# Redesigning a nanobody against a CoA-binding protein

The surface this nanobody covers, on a CoA-binding protein from Verrucomicrobiota, combines charged loops, two tyrosines and leucine-bearing helices. Every complex here is a computer model, so each binding outcome is a prediction rather than a measurement.

Target: MIMMFAMNQVVGIIGASDNPDRYAFLAAESLMCKGFQVLLINPYKKNILGKPCYTSLLEAPLRAETITVYVNSERFKGHLKSIIELKPSRIIFNPGTESPECYSALHESGIQVVEDCTLIMLDSDTFKTY

Starting binder: QVKLEESGGGSVQAGGSLRLSCAASGHIDRLASMGWFRQVPGKEREGVARINRLLGNTWYADSVRDRFTISQDNAKNTVYLQMNSLKLEDTAIYYCTLIGFRSMADEDREYVWGQGTQVTVSS

This is the structural model for those sequences.
């Protein structure tokens, strides 16, 4: 399996979308193209890109190691409890999704908080090393 | 203060080709898209094609798919619209646009518009 090691990291996308104008859509495509497994999280959708869409990270069939956020801070608050229970290694807040009122709770749970752009990290091959 | 300068419009017979160019000046976010809308007087402006500057992903309206090709030269902050097999209904004012964002959480996009260039297709 030549590409098995490229599929070791599972990434959860909060705010997944089937609209190709949304950055969450572009991120899902880029992650899959680069060999990551993606979990699509959106409580308002049942299916996106022909894949199941889950209401929370805890309902997904795999454990996400990295979370990338594409919702505003108001909607992010509804995911905080499940993220703390899941304890991913890292959560990435893309431009405009920053939720600083939640950062202390995330840090206290041992979760690395990153304010950066997932698409730029993928384009520059820094996503895995960050 | 991004400014957009379109060129390449004009008149052509049906079945002919034109190539539009749009050069952007000023600070341009790497994650923005550039593209083209068109408008027939008295009608709503409609999207024609767009390309994301970083990812190179493209989108085309169904009415132009397989006839128009958008491309970019990011070193020059320029996008091109190659328009082949032109039809009478392609006659419109073509607007270059820079399509940005305030937040990656939002569906709303921020548009900067060029002044427009006329394309006229005749029989």

Numbering runs sequentially along each chain, without an antibody scheme. All swaps are in the binder, and each candidate is built on and compared with the current lead, initially the starting binder.

## Leucine in place of Asn52, tyrosine in place of Met104

Do these swaps favour predicted binding or disfavour it?

Result: They strongly disfavour it. Met104, in CDR3, nestles among target Tyr23, Tyr70, Asn94, Pro95 and Cys117, while Asn52, in CDR2, only grazes target Leu26. The candidate cannot be placed reliably. A rigid tyrosine may fit poorly where methionine can bend, but neither swap is isolated.

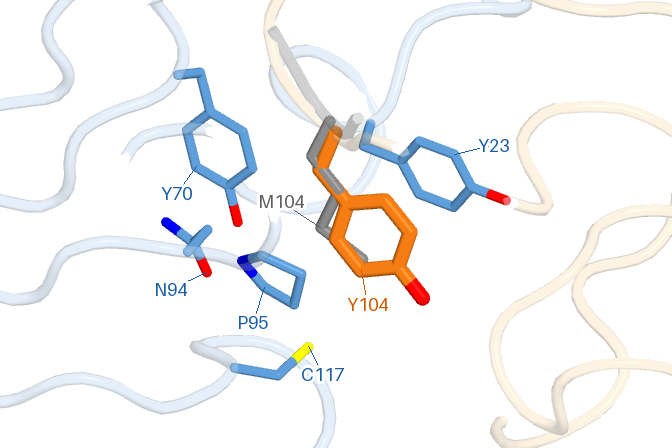
Tyrosine in place of Met104 near target Tyr23, Tyr70 and Pro95, with the old side chain gray, the new orange and target residues blue. These views use one predicted model apiece and draw its polar contacts as dashes; some don't hold up in repeat predictions, and the text doesn't count them.

## Tyrosine in place of Arg30, methionine in place of Leu54

Can this candidate out-bind the current lead in the models?

Result: No, it falls short. Arg30, in CDR1, forms a salt bridge with target Asp123, whereas tyrosine finds no lasting partner. Leu54 rests against target Leu119 and Asp123, but methionine merely brushes Ile120. Either loss could loosen the hold on this helix.

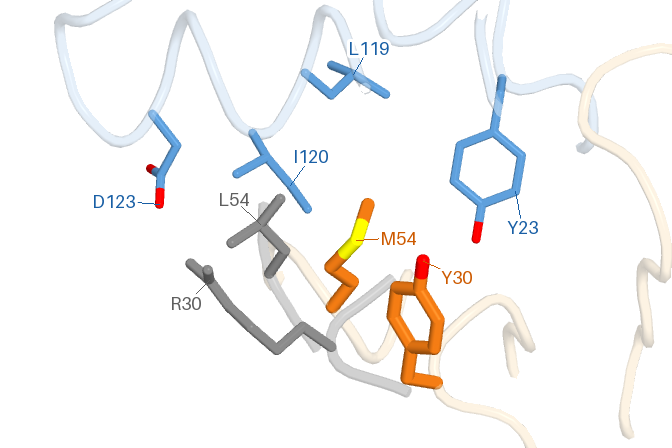
Tyrosine in place of Arg30 and methionine in place of Leu54, near target Leu119, Ile120 and Asp123.

## Alanine in place of Leu31, leucine in place of Ser33

Would one expect this candidate to bind less well than the current lead?

Result: No; far better binding is predicted. Leu31 touches target Tyr23, Cys117, Leu119 and Ile120, and alanine keeps only Leu119. However, where Ser33 has no consistent contact, leucine lies against target Asp21 and Tyr23, and the backbone hydrogen bond to Tyr23 passes from position 31 to 33. Moving bulk along CDR1 may seat the loop better. Both swaps enter the current lead.

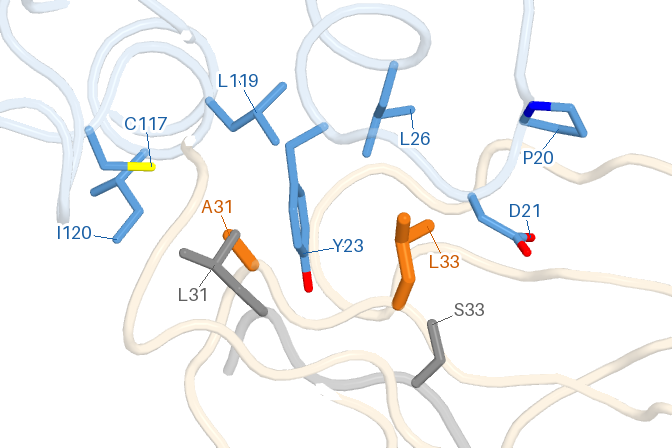
Alanine in place of Leu31 and leucine in place of Ser33, near target Asp21, Tyr23 and Leu119.

## Methionine in place of Leu33, glycine in place of Leu55

Is predicted binding impaired by this pair?

Result: Yes, severely. Leu33 meets target Asp21 and Tyr23, and Leu55, in CDR2, meets target Asp123. No dependable complex emerges after the swaps. Glycine removes a side chain and adds flexibility, which may be costly, though methionine could also contribute.

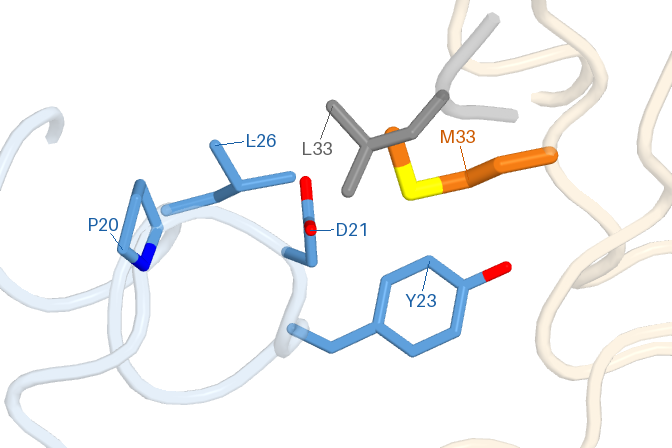
Methionine in place of Leu33, near target Asp21, Tyr23 and Leu26.

## Serine in place of Asp29

Would this candidate be expected to bind less well than the current lead?

Result: Yes, less well. Neither side chain at this CDR1 position keeps in touch with the target, so contacts do not explain the drop.

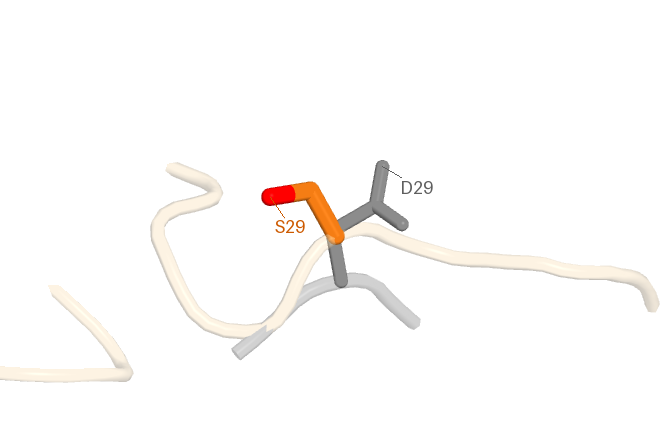
Serine in place of Asp29, with no target residue close enough to draw.

## Asparagine in place of Asp108, glutamine in place of Tyr111

Does this pair improve predicted binding, or is it a liability?

Result: It is a major liability. In CDR3, the Asp108 backbone hydrogen-bonds to target Arg22, and Tyr111 both touches and hydrogen-bonds to target Asp21. The candidate's position is uncertain. Losing the charge, the ring or both may unsettle the loop.

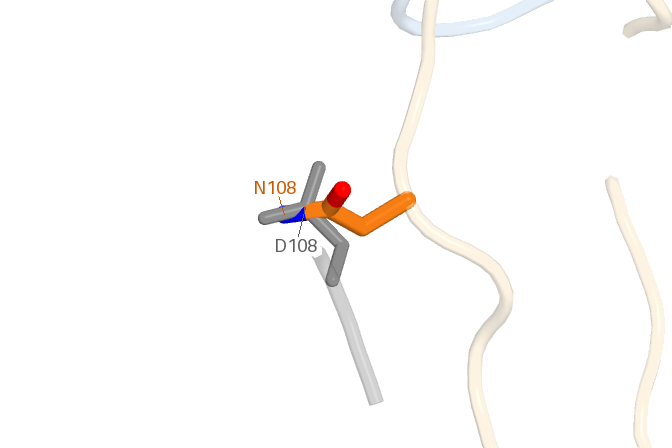
Asparagine in place of Asp108, laid onto the earlier design's pose, with no target residue close enough to draw.

## Alanine in place of Met104, proline in place of Arg109

Do these swaps favour binding in the models, or disfavour it?

Result: They disfavour it heavily. Alanine keeps the backbone hydrogen bond with target Pro95 and the contact with Tyr70, but gives up Tyr23, Asn94 and Cys117. Proline touches target Asp21 and removes a like-charge encounter with Arg22. An underfilled hollow, or a loop constrained by proline, probably outweighs that relief.

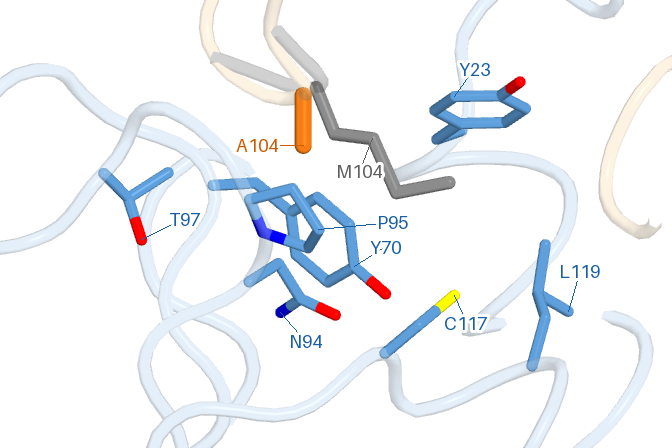
Alanine in place of Met104, near target Tyr23, Tyr70, Pro95 and Cys117.

## Phenylalanine in place of Asn52, asparagine in place of Asp106

Is this candidate predicted to out-bind the current lead?

Result: Yes, it is. Asn52 touches only target Leu26, while phenylalanine also reaches Tyr23 and Leu119, a nonpolar patch suited to a ring. In CDR3, Asn106 gives up aspartate's salt bridge with target Arg75 but adds hydrogen bonds to the backbone of target Gly15 and Tyr70. Either could help, and both carry forward.

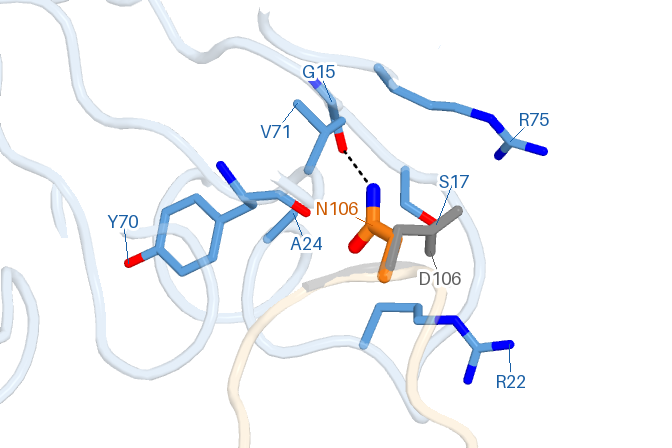
Asparagine in place of Asp106, near target Gly15, Arg22, Tyr70 and Arg75.

## Glutamate in place of Leu33, proline in place of Met104

Would one expect this candidate to bind less well than the current lead?

Result: Yes, much weaker binding is predicted. Leu33 lies against target Asp21, Tyr23 and Leu26, and Met104 shares a backbone hydrogen bond with target Pro95. The candidate yields no trustworthy arrangement. Glutamate may repel Asp21, and proline lacks both methionine's reach and a backbone hydrogen to donate.

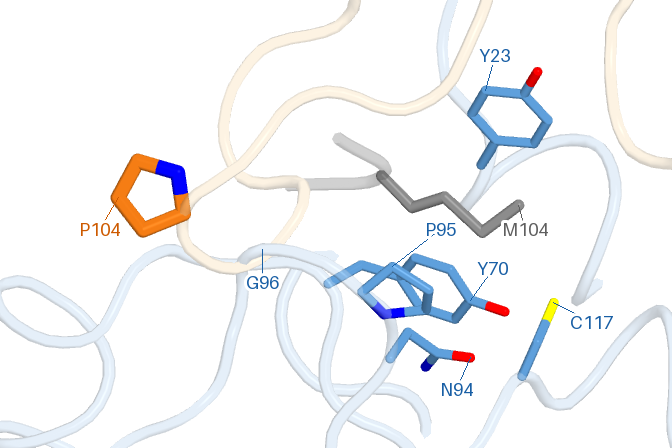
Proline in place of Met104, laid onto the earlier design's pose, near target Tyr23, Tyr70 and Pro95.

## Serine in place of Asp29

Is modelled binding impaired when the current lead also carries Phe52 and Asn106?

Result: No, it is preserved. Again, neither aspartate nor serine engages the target. The earlier drop may depend on the surrounding sequence or reflect variation between predictions. The current lead keeps Asp29.

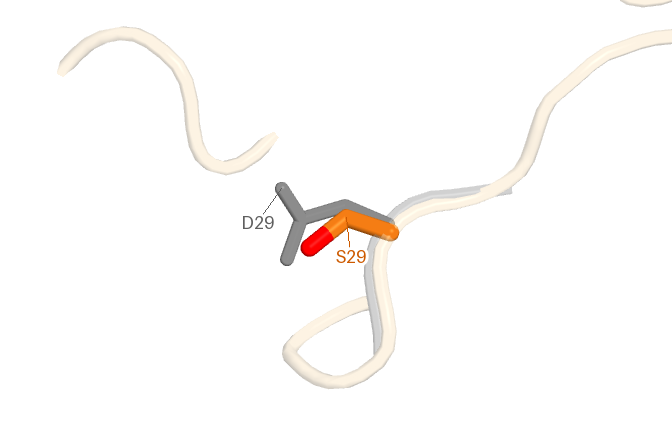
Serine in place of Asp29, with no target residue near enough to show.

## Leucine in place of Ile99, valine in place of Asn106

Would this candidate bind less well than the current lead, by prediction?

Result: Yes, far less well. At CDR3 position 99, both side chains touch target Asp21. Valine keeps the backbone hydrogen bonds with target Arg22 and Tyr70 but cannot make asparagine's side-chain bonds to Gly15 and Tyr70. A branched, nonpolar residue may suit this polar spot poorly, although leucine's share is unknown.

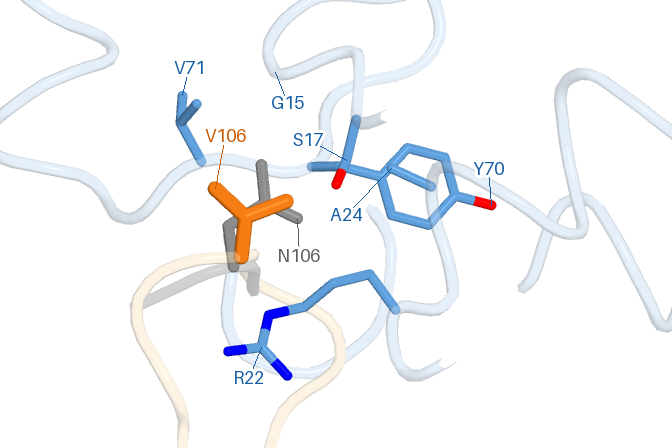
Valine in place of Asn106, near target Gly15, Arg22 and Tyr70.

## Tyrosine in place of Phe52, glutamine in place of Glu107

Are these swaps a predicted improvement or a liability?

Result: They are a liability. Tyrosine keeps target Leu26 but loses Tyr23 and Leu119, perhaps because its hydroxyl is awkward there. In CDR3, glutamine retains the hydrogen bond to target Asn72 but forfeits the Val71 contact and the salt bridge with Arg75. Both losses are plausible causes.

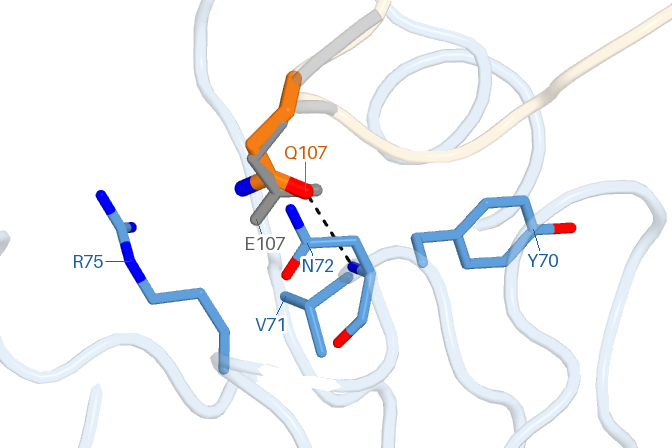
Glutamine in place of Glu107, near target Val71, Asn72 and Arg75.

## Leucine in place of Ala31, aspartate in place of Asn106

Does this pair favour or disfavour computed binding?

Result: Neither, it seems. Leucine adds target Cys117 to alanine's contacts with Tyr23 and Ile120. Aspartate loses asparagine's hydrogen bonds and only skims target Arg22. The effects may cancel, or both may be small; the tie hints that positions 33 and 52 drove the earlier gains. The current lead stays unchanged.

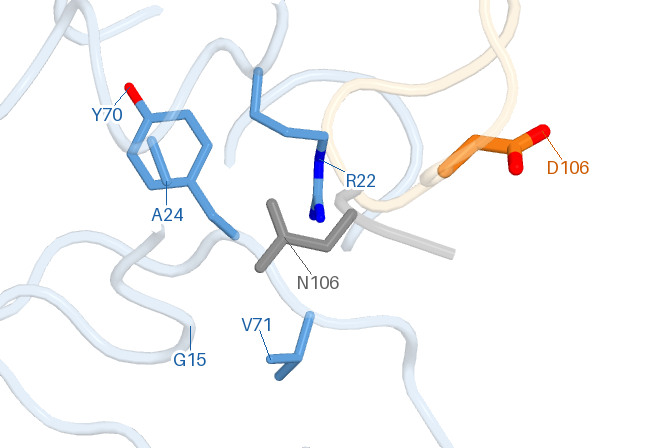
Aspartate in place of Asn106, near target Gly15, Arg22 and Tyr70.

## Arginine in place of Leu33

Can this candidate surpass the current lead in predicted binding?

Result: Yes, it can. Arginine keeps leucine's contacts with target Asp21 and Leu26, gives up those with Tyr23, and hydrogen-bonds to the backbone of target Pro20 and Asp21. Its long stem and hydrogen-donating tip seem well matched to a nonpolar helix residue beside loop carbonyls. This becomes the current lead.

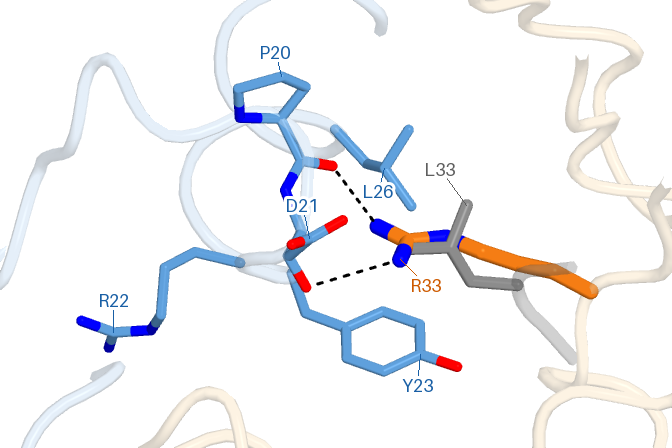
Arginine in place of Leu33, near target Pro20, Asp21 and Leu26.

## Valine in place of Arg50

Is this candidate expected to bind more poorly than the current lead?

Result: Yes, weaker binding is predicted. Arg50, in CDR2, forms a salt bridge with target Asp21, while valine makes no sustained contact. Binder Arg33 also loses its side-by-side contact with target Asp21 and Leu26. This lone swap suggests that the charge pairing matters.

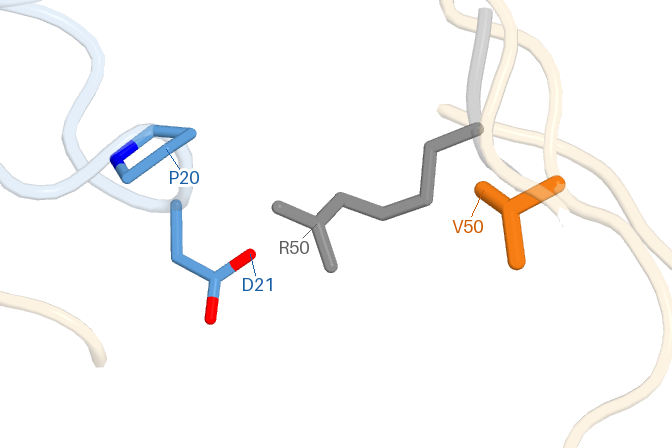
Valine in place of Arg50, near target Pro20 and Asp21.

## The overall best design

The best design carries Ala31, Arg33, Phe52 and Asn106. Its interface is modelled with confidence, and it is predicted to bind far better than the starting binder.

Final binder: QVKLEESGGGSVQAGGSLRLSCAASGHIDRAARMGWFRQVPGKEREGVARIFRLLGNTWYADSVRDRFTISQDNAKNTVYLQMNSLKLEDTAIYYCTLIGFRSMANEDREYVWGQGTQVTVSS

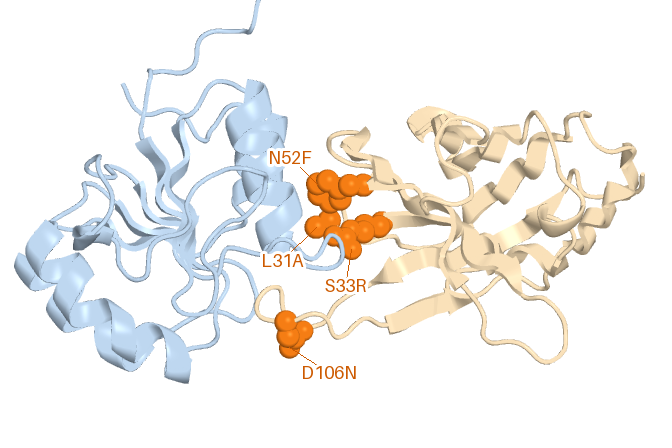
The whole final complex, with the target pale blue, the binder pale orange and side chains that differ from the start as orange spheres.

## What this target wants

The predictions favour arginines at binder positions 33 and 50, giving the target's Pro20–Asp21 loop hydrogen bonds and a salt bridge. Single swaps support both; most other preferences rest on paired swaps and are less certain.

On the target's helices, the models favour phenylalanine at binder position 52 against Leu26 and Leu119, leucines at 54 and 55 along Leu119–Asp123, and arginine at 30 opposite Asp123. In CDR3, they favour a long, flexible methionine at 104 between target Tyr23, Tyr70 and Pro95, a small polar residue at 106 and glutamate at 107.

The predictions argue against shortening Arg50 to valine. More tentatively, they discourage an acid at 33, glycine at 55, valine at 106, tyrosine, alanine or proline at 104, and replacing Asp108 and Tyr111 together.